Scientist: An arginine with an aspartate and a glutamate on nearby loops is the most distinctive residue of this site. It belongs to a bacterial HicA family toxin from a type II toxin-antitoxin system, and the binder is a nanobody.

The target sequence is: MTGMPVITSKIMIEFLSSLGFKQKRHKGSHKFFRHPDGRTTTVPDHKGEDLGRGITNKILKDAEVTINDFINWR

The starting nanobody is: EVQLVESGGGLVQPGGSLTLSCAASGFTFGNYVDAWYRQAPGKKRELVAAIRSKRRKYYMDSVKGRFTISRDNAKNSVYLQMNSLRAEDTAVYYCARKRRGYGQGISWGQGTLVTVSS

Predicted complex (target, then binder):
Amino acid sequence: MTGMPVITSKIMIEFLSSLGFKQKRHKGSHKFFRHPDGRTTTVPDHKGEDLGRGITNKILKDAEVTINDFINWR
Amino acid sequence: EVQLVESGGGLVQPGGSLTLSCAASGFTFGNYVDAWYRQAPGKKRELVAAIRSKRRKYYMDSVKGRFTISRDNAKNSVYLQMNSLRAEDTAVYYCARKRRGYGQGISWGQGTLVTVSS
């Protein structure tokens, strides 16, 4: 059942937003997100580029969700 | 794992009130957040309210002052009191529980329909 999908910054931001994360501010090409329950993460937003697997895993870890949560959301 | 069952949805006129209930069965270790999400037809699911503790609650802007989230730990239940309902509140409401920590998935209920119509 499935490997890691290719995820763009845009899709990752939409997923985080669906969970209730809000963009707070950004510095350059990095957007900072905070969930009302205190979770935070940073998403690089490099025009149209795919997120690397390492960065994708870090964001999911920060958000304390699984790749399956993402897949089921899509 | 924990199972969540929502109830209390129904048809109500604008300005009316409803109380949604979410009964959790099963045991949840550690810190967790309970939340209500909603999804209207053709719209994306959105976080409505969340509760970590009696003193740590969150509400989306459009429901502040109208909705109250609460939790009864003895009954393992979460509630959403909805007052001054508006047509825009029409949606399927979902209860969710998220344990804190890496590798923990989100538990979702099956949803309860709230229709606000004159």

How do they meet?

Colleague: All the structures and binding outcomes here are predicted rather than measured. Numbering runs sequentially along each chain, with no antibody scheme. The nanobody's framework Tyr37 and Leu47 cover target Leu19, Gly20 and Pro36. CDR2 meets target Pro36 and Asp37, while CDR3 reaches Lys61, Glu64, Val65 and Asp69. Each design is compared with the best so far, the parent sequence.

Scientist: What does R100Y do in CDR3?

Colleague: Predicted binding is weaker. Arg100 forms a salt bridge with target Glu64, despite lying near the target's positive Arg39. The tyrosine design has no reliable placement, but losing that charge pair is a plausible cause.

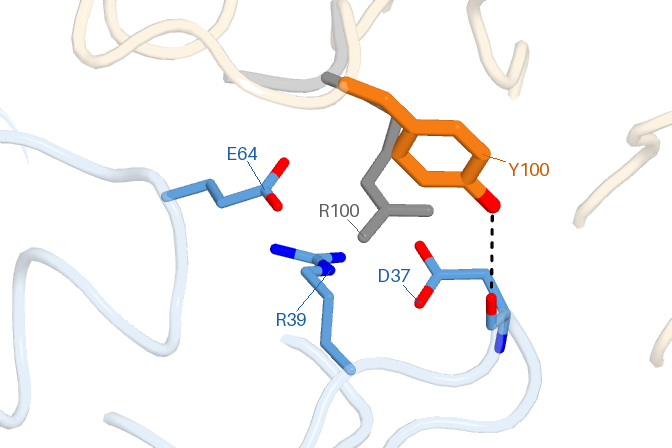
R100Y is shown with target Asp37, Arg39 and Glu64, with the old side chain gray, the new one orange and target residues blue. These views use one predicted model apiece and draw its polar contacts as dashes; only those that persist from model to model count as bonds in the text.

Scientist: And G101H+G105D, in the same loop?

Colleague: That ranks far lower. Gly101 makes a backbone hydrogen bond to target Glu64, and Gly105 grazes target Thr66 and Asp69. The new arrangement is uncertain. Histidine might distort the loop, or aspartate might repel Asp69.

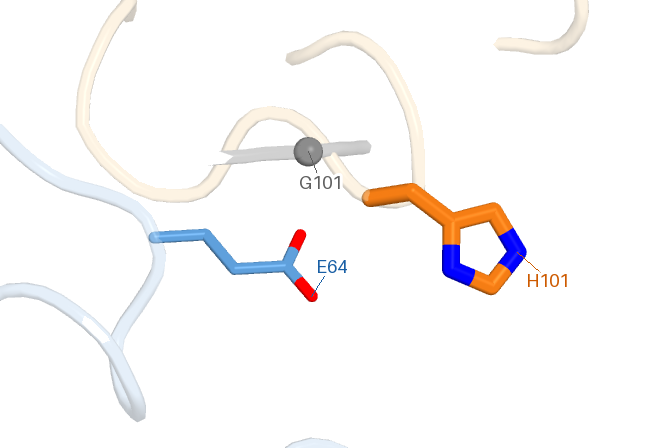
G101H is overlaid on the parent's pose beside target Glu64.

Scientist: How about Y58F+Q104N?

Colleague: The ranking is essentially unchanged, so the parent sequence stays. In CDR2, phenylalanine rests against target Pro36 as tyrosine does, suggesting the hydroxyl is dispensable. At CDR3 position 104, either amide only skims the target.

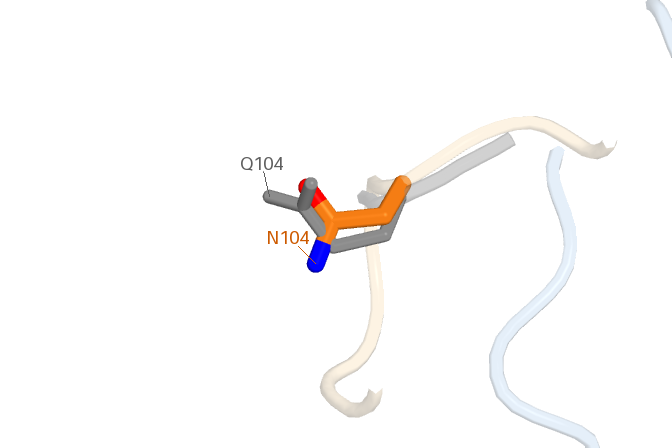
Q104N is shown with no target residue near enough to draw.

Scientist: What happens with Y102N in CDR3?

Colleague: It is predicted to bind about equally well and is not kept. Asparagine lies against target Lys61 just as tyrosine does, so that contact apparently needs no ring.

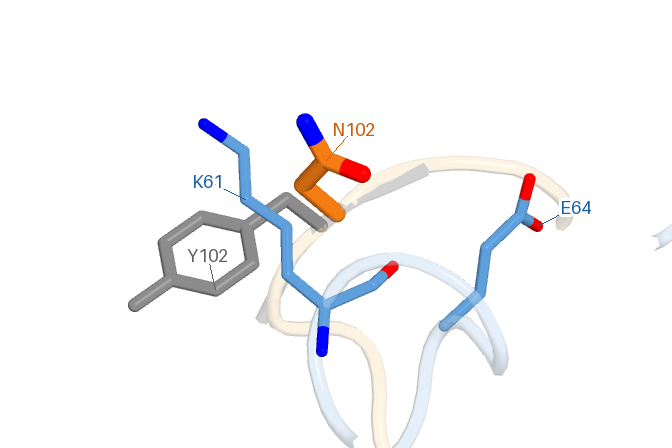
Y102N is shown with target Lys61 and Glu64.

Scientist: What about R52K+G105R?

Colleague: This design is predicted to bind worse, and its pose is unresolved. Arg52 in CDR2 hydrogen-bonds to the backbone of target Asp37, which the shorter lysine may not reach. Alternatively, arginine may be too bulky to replace Gly105.

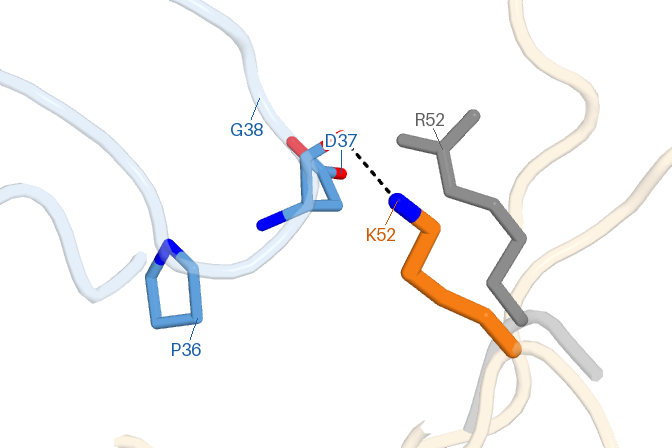
R52K is shown with target Pro36, Asp37 and Gly38.

Scientist: And two arginines, Y58R+I106R?

Colleague: Predicted binding is much weaker. Tyr58 leans on target Pro36, and Ile106 in CDR3 sits against target Val65 and Asp69. No dependable structure emerges, though charged, flexible side chains may suit proline and valine surfaces poorly.

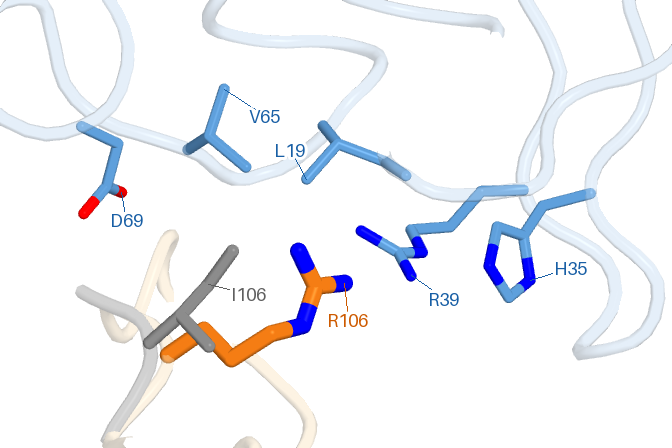
I106R is overlaid on the parent's pose among target Leu19, His35, Arg39, Val65 and Asp69.

Scientist: What does G103R do in CDR3?

Colleague: It ranks higher and becomes the parent sequence. Glycine only brushes target Thr66, whereas arginine lies along target Leu60 and Lys61 and hydrogen-bonds to Asn57 and the Val65 backbone. Its long stem and polar tip seem to exploit unused surface. Elsewhere, binder Lys98 gains a salt bridge to target Glu64, and binder Arg100 gains contact with Arg39 and a hydrogen bond to the Asp37 backbone.

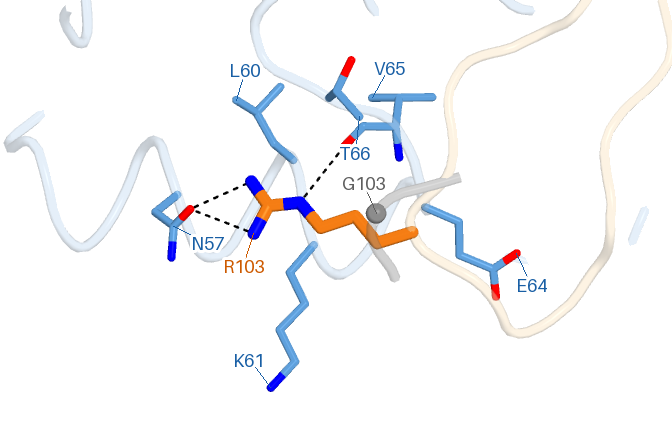
G103R is shown with target Asn57, Leu60, Lys61 and Val65.

Scientist: From there, how does Y102V+I106Y fare?

Colleague: It ranks much lower. Tyr102 now has only marginal contact with target Glu64, while Ile106 touches target Val65 and Asp69 and makes a backbone hydrogen bond to the latter. That makes position 106 the likelier cause, although the new contacts cannot be assigned.

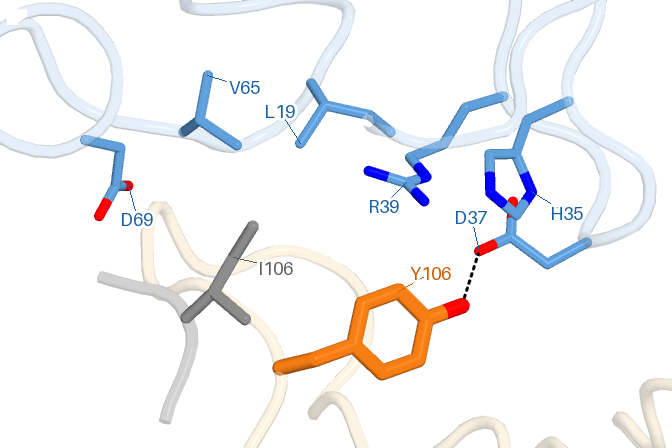
I106Y is shown with target Leu19, His35, Asp37, Arg39, Val65 and Asp69.

Scientist: And R52T+G101L?

Colleague: It is predicted to bind far worse, without a settled pose. Both original residues make hydrogen bonds, Arg52 to the target's Asp37 backbone and Gly101 to its Glu64. Threonine may be too short for the first, and leucine may disturb the second.

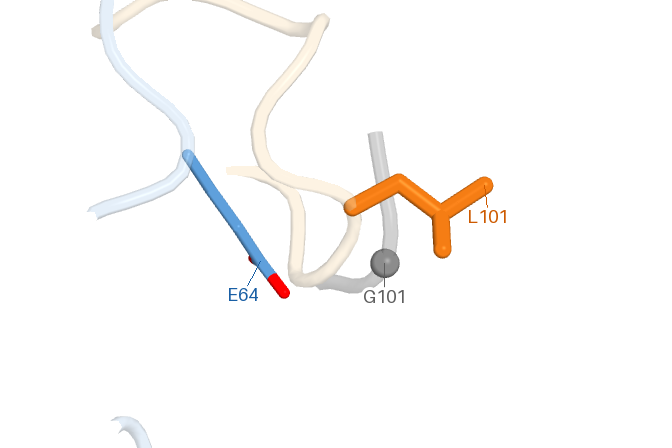
G101L is overlaid on the parent's pose beside target Glu64.

Scientist: What about Y58W+G101M?

Colleague: Predicted binding is again much weaker, and the geometry is uncertain. Tryptophan enlarges the ring facing target Pro36, and methionine adds bulk where the binder backbone meets Glu64. All three designs replacing Gly101 fall steeply, which suggests glycine's compactness matters, but each carries another substitution.

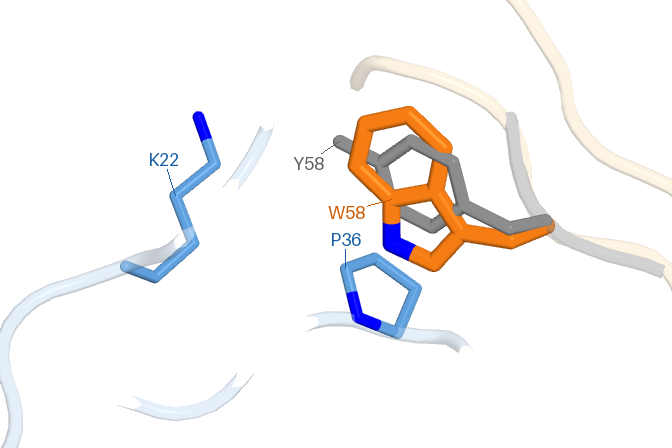
Y58W is overlaid on the parent's pose with target Lys22 and Pro36.

Scientist: What does I106Y do alone?

Colleague: It ranks far lower, so this substitution suffices for a drop without Y102V. The complex cannot be placed with confidence. Perhaps the ring fits poorly, in this parent sequence, where isoleucine meets target Val65 and Asp69.

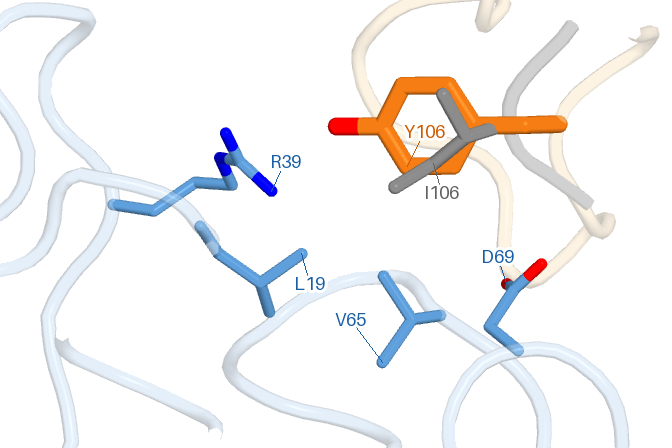
I106Y is shown with target Leu19, Arg39, Val65 and Asp69.

Scientist: And K98Y+I106Y, both in CDR3?

Colleague: Predicted binding is far stronger, and both substitutions enter the parent sequence. Lys98 gives up its salt bridge and hydrogen bond with target Glu64, while Tyr98 lies against target Asp37 and Arg39 and hydrogen-bonds to both. Tyr106 also hydrogen-bonds to Arg39, covers target Leu19 and Val65, and keeps the backbone bond to Asp69. Binder Arg100 now rests against Asp37, and binder Val33 loses that contact.

The effect of Tyr106 therefore depends on position 98. Replacing a positive lysine beside Arg39 may let both rings settle around that arginine, but no design shows what K98Y does alone.

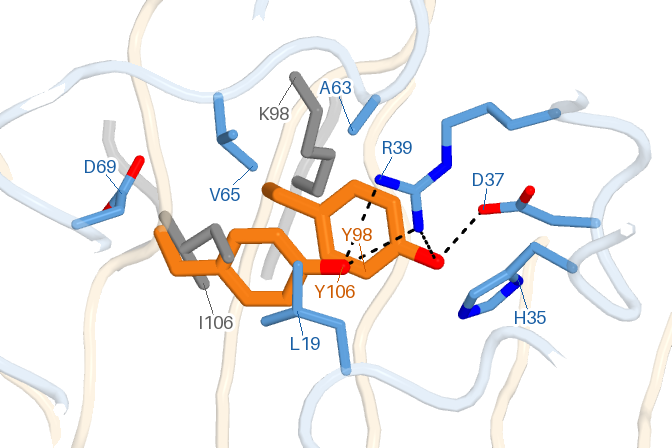
K98Y+I106Y is shown with target Leu19, Asp37, Arg39, Val65 and Asp69.

Scientist: What follows from Y106W?

Colleague: That design ranks far lower and yields no trustworthy pose. Tryptophan is larger and lacks the hydroxyl that tyrosine can offer target Arg39. It may also fit poorly against target Leu19 and Val65.

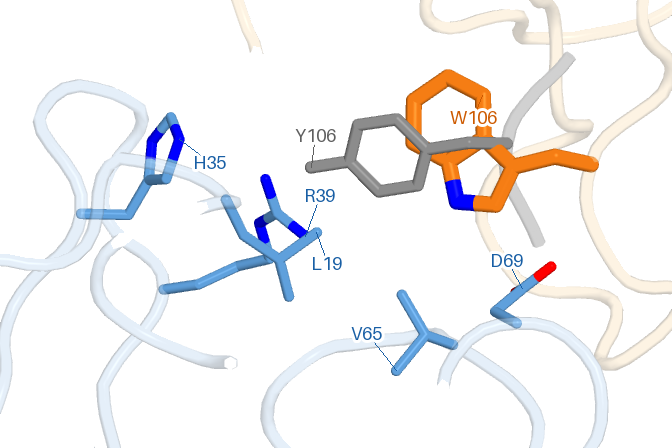
Y106W is shown with target Leu19, His35, Arg39, Val65 and Asp69.

Scientist: How about Y98R+R103K?

Colleague: It is predicted to bind much worse, with its contacts undetermined. Arginine replaces the ring at target Asp37 and Arg39, possibly bringing repulsion from the latter. Lysine might also miss the hydrogen bonds Arg103 makes to target Asn57 and Val65.

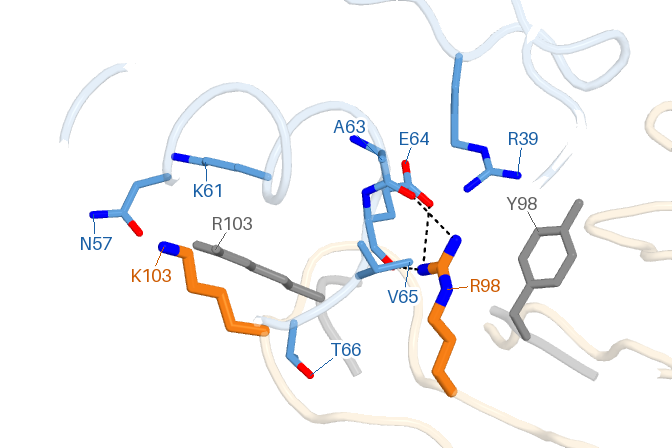
Y98R+R103K is shown with target Arg39, Asn57, Lys61, Glu64 and Val65.

Scientist: And R100L+G105A?

Colleague: Predicted binding is far weaker, and no clear arrangement emerges. Arg100 now forms salt bridges with target Asp37 and Glu64, which leucine cannot do. Gly105 scarcely reaches the target, so the lost charge is the likelier cause, consistent with R100Y, though alanine could affect the loop.

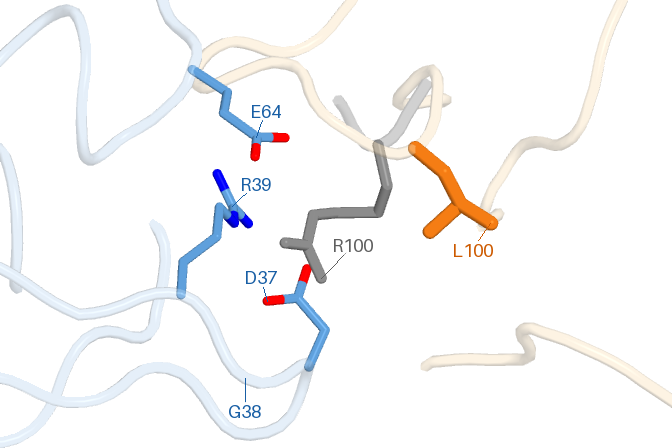
R100L is overlaid on the parent's pose with target Asp37, Gly38, Arg39 and Glu64.

Scientist: What does R103Q do?

Colleague: It ranks about level, and Arg103 stays. Glutamine loses the contacts with target Asn57 and Leu60, but lies along Lys61, Glu64 and Val65 and preserves the hydrogen bond to the Val65 backbone. A positive charge seems unnecessary here.

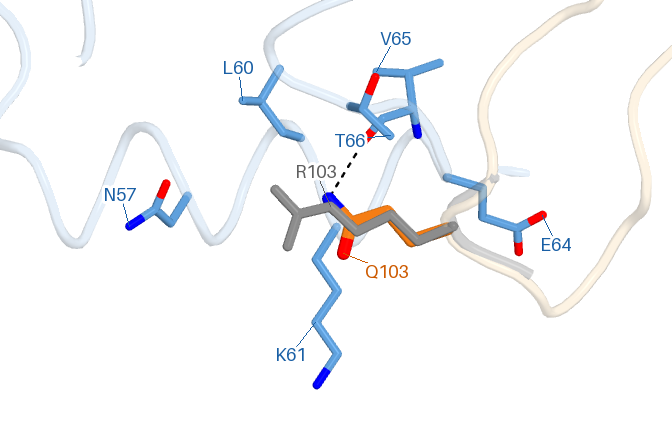
R103Q is shown with target Asn57, Leu60, Lys61, Glu64 and Val65.

Scientist: What about Y98R+R103G?

Colleague: It ranks much lower. Arg98 forms salt bridges with target Asp37 and Glu64, but presses against the like-charged Arg39. Gly103 only grazes the helix that arginine covers. Binder Tyr102 regains target Lys61, yet binder Leu47 loses Pro36, and binder Arg45 and Arg100 lose hydrogen bonds to the Ser18 and Asp37 backbones. The new salt bridges apparently cannot offset all this.

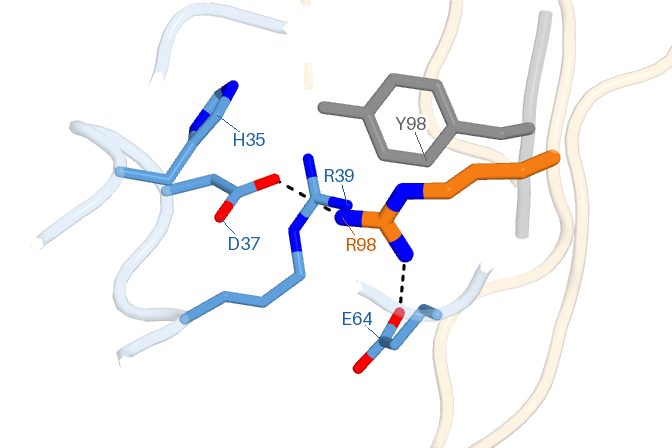
Y98R is shown with target His35, Asp37, Arg39 and Glu64.

Scientist: And R52I+Y102H?

Colleague: This is predicted to bind better, and both substitutions are kept. Arg52 by now hardly reaches target Asp37, whereas isoleucine nestles against Pro36 and Asp37. His102, like tyrosine, only brushes target Glu64. Binder Arg103 gains contact with Glu64 but loses its Asn57 hydrogen bond and its packing against Val65. The closer fit at position 52 may explain the gain, though neither substitution is isolated.

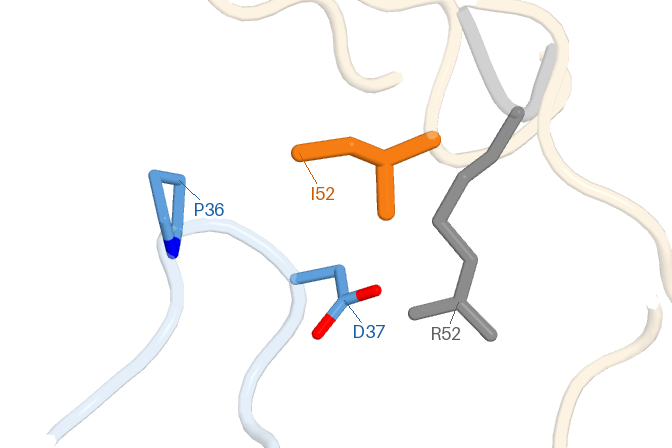
R52I is shown with target Pro36 and Asp37.

Scientist: Which design ranks highest overall?

Colleague: The one carrying R52I+K98Y+Y102H+G103R+I106Y. It ranks far higher than the start and has a confidently predicted interface.

Its sequence is: EVQLVESGGGLVQPGGSLTLSCAASGFTFGNYVDAWYRQAPGKKRELVAAIISKRRKYYMDSVKGRFTISRDNAKNSVYLQMNSLRAEDTAVYYCARYRRGHRQGYSWGQGTLVTVSS

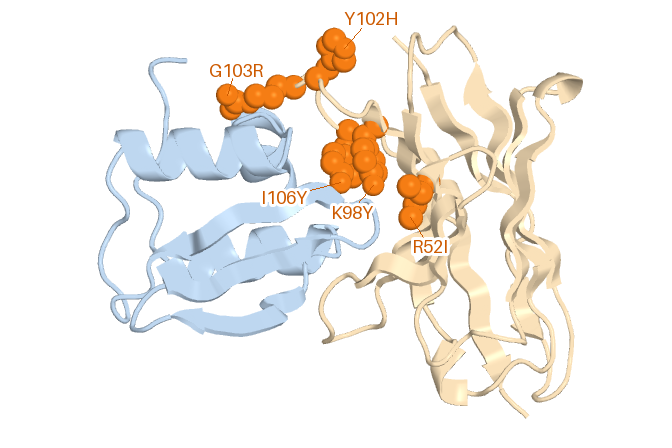
The whole final complex is shown with the target pale blue, the binder pale orange and side chains that differ from the start as orange spheres.

Scientist: So what does this target want from a binder?

Colleague: The predictions favor tyrosines together at binder positions 98 and 106 around target Arg39, with binder Arg100 pairing with Asp37 and Glu64. They favor a long polar side chain at 103, arginine or glutamine, that reaches the target's Val65 backbone, and probably glycine at 101. Target Pro36 seems to suit nonpolar partners: Leu47, Ile52 and tyrosine or phenylalanine at 58. Framework Tyr37, Lys44 and Arg45 add polar contacts with target Leu19, Glu14 and Ser18, respectively, while binder positions 102 and 104 tolerate some variation.

The predictions argue against removing the charge at 100, placing tryptophan at 106, or combining Tyr106 with Lys98. Arginine at 98 and replacements for Gly101 or Gly105 also look unfavorable, though that evidence comes only from paired substitutions.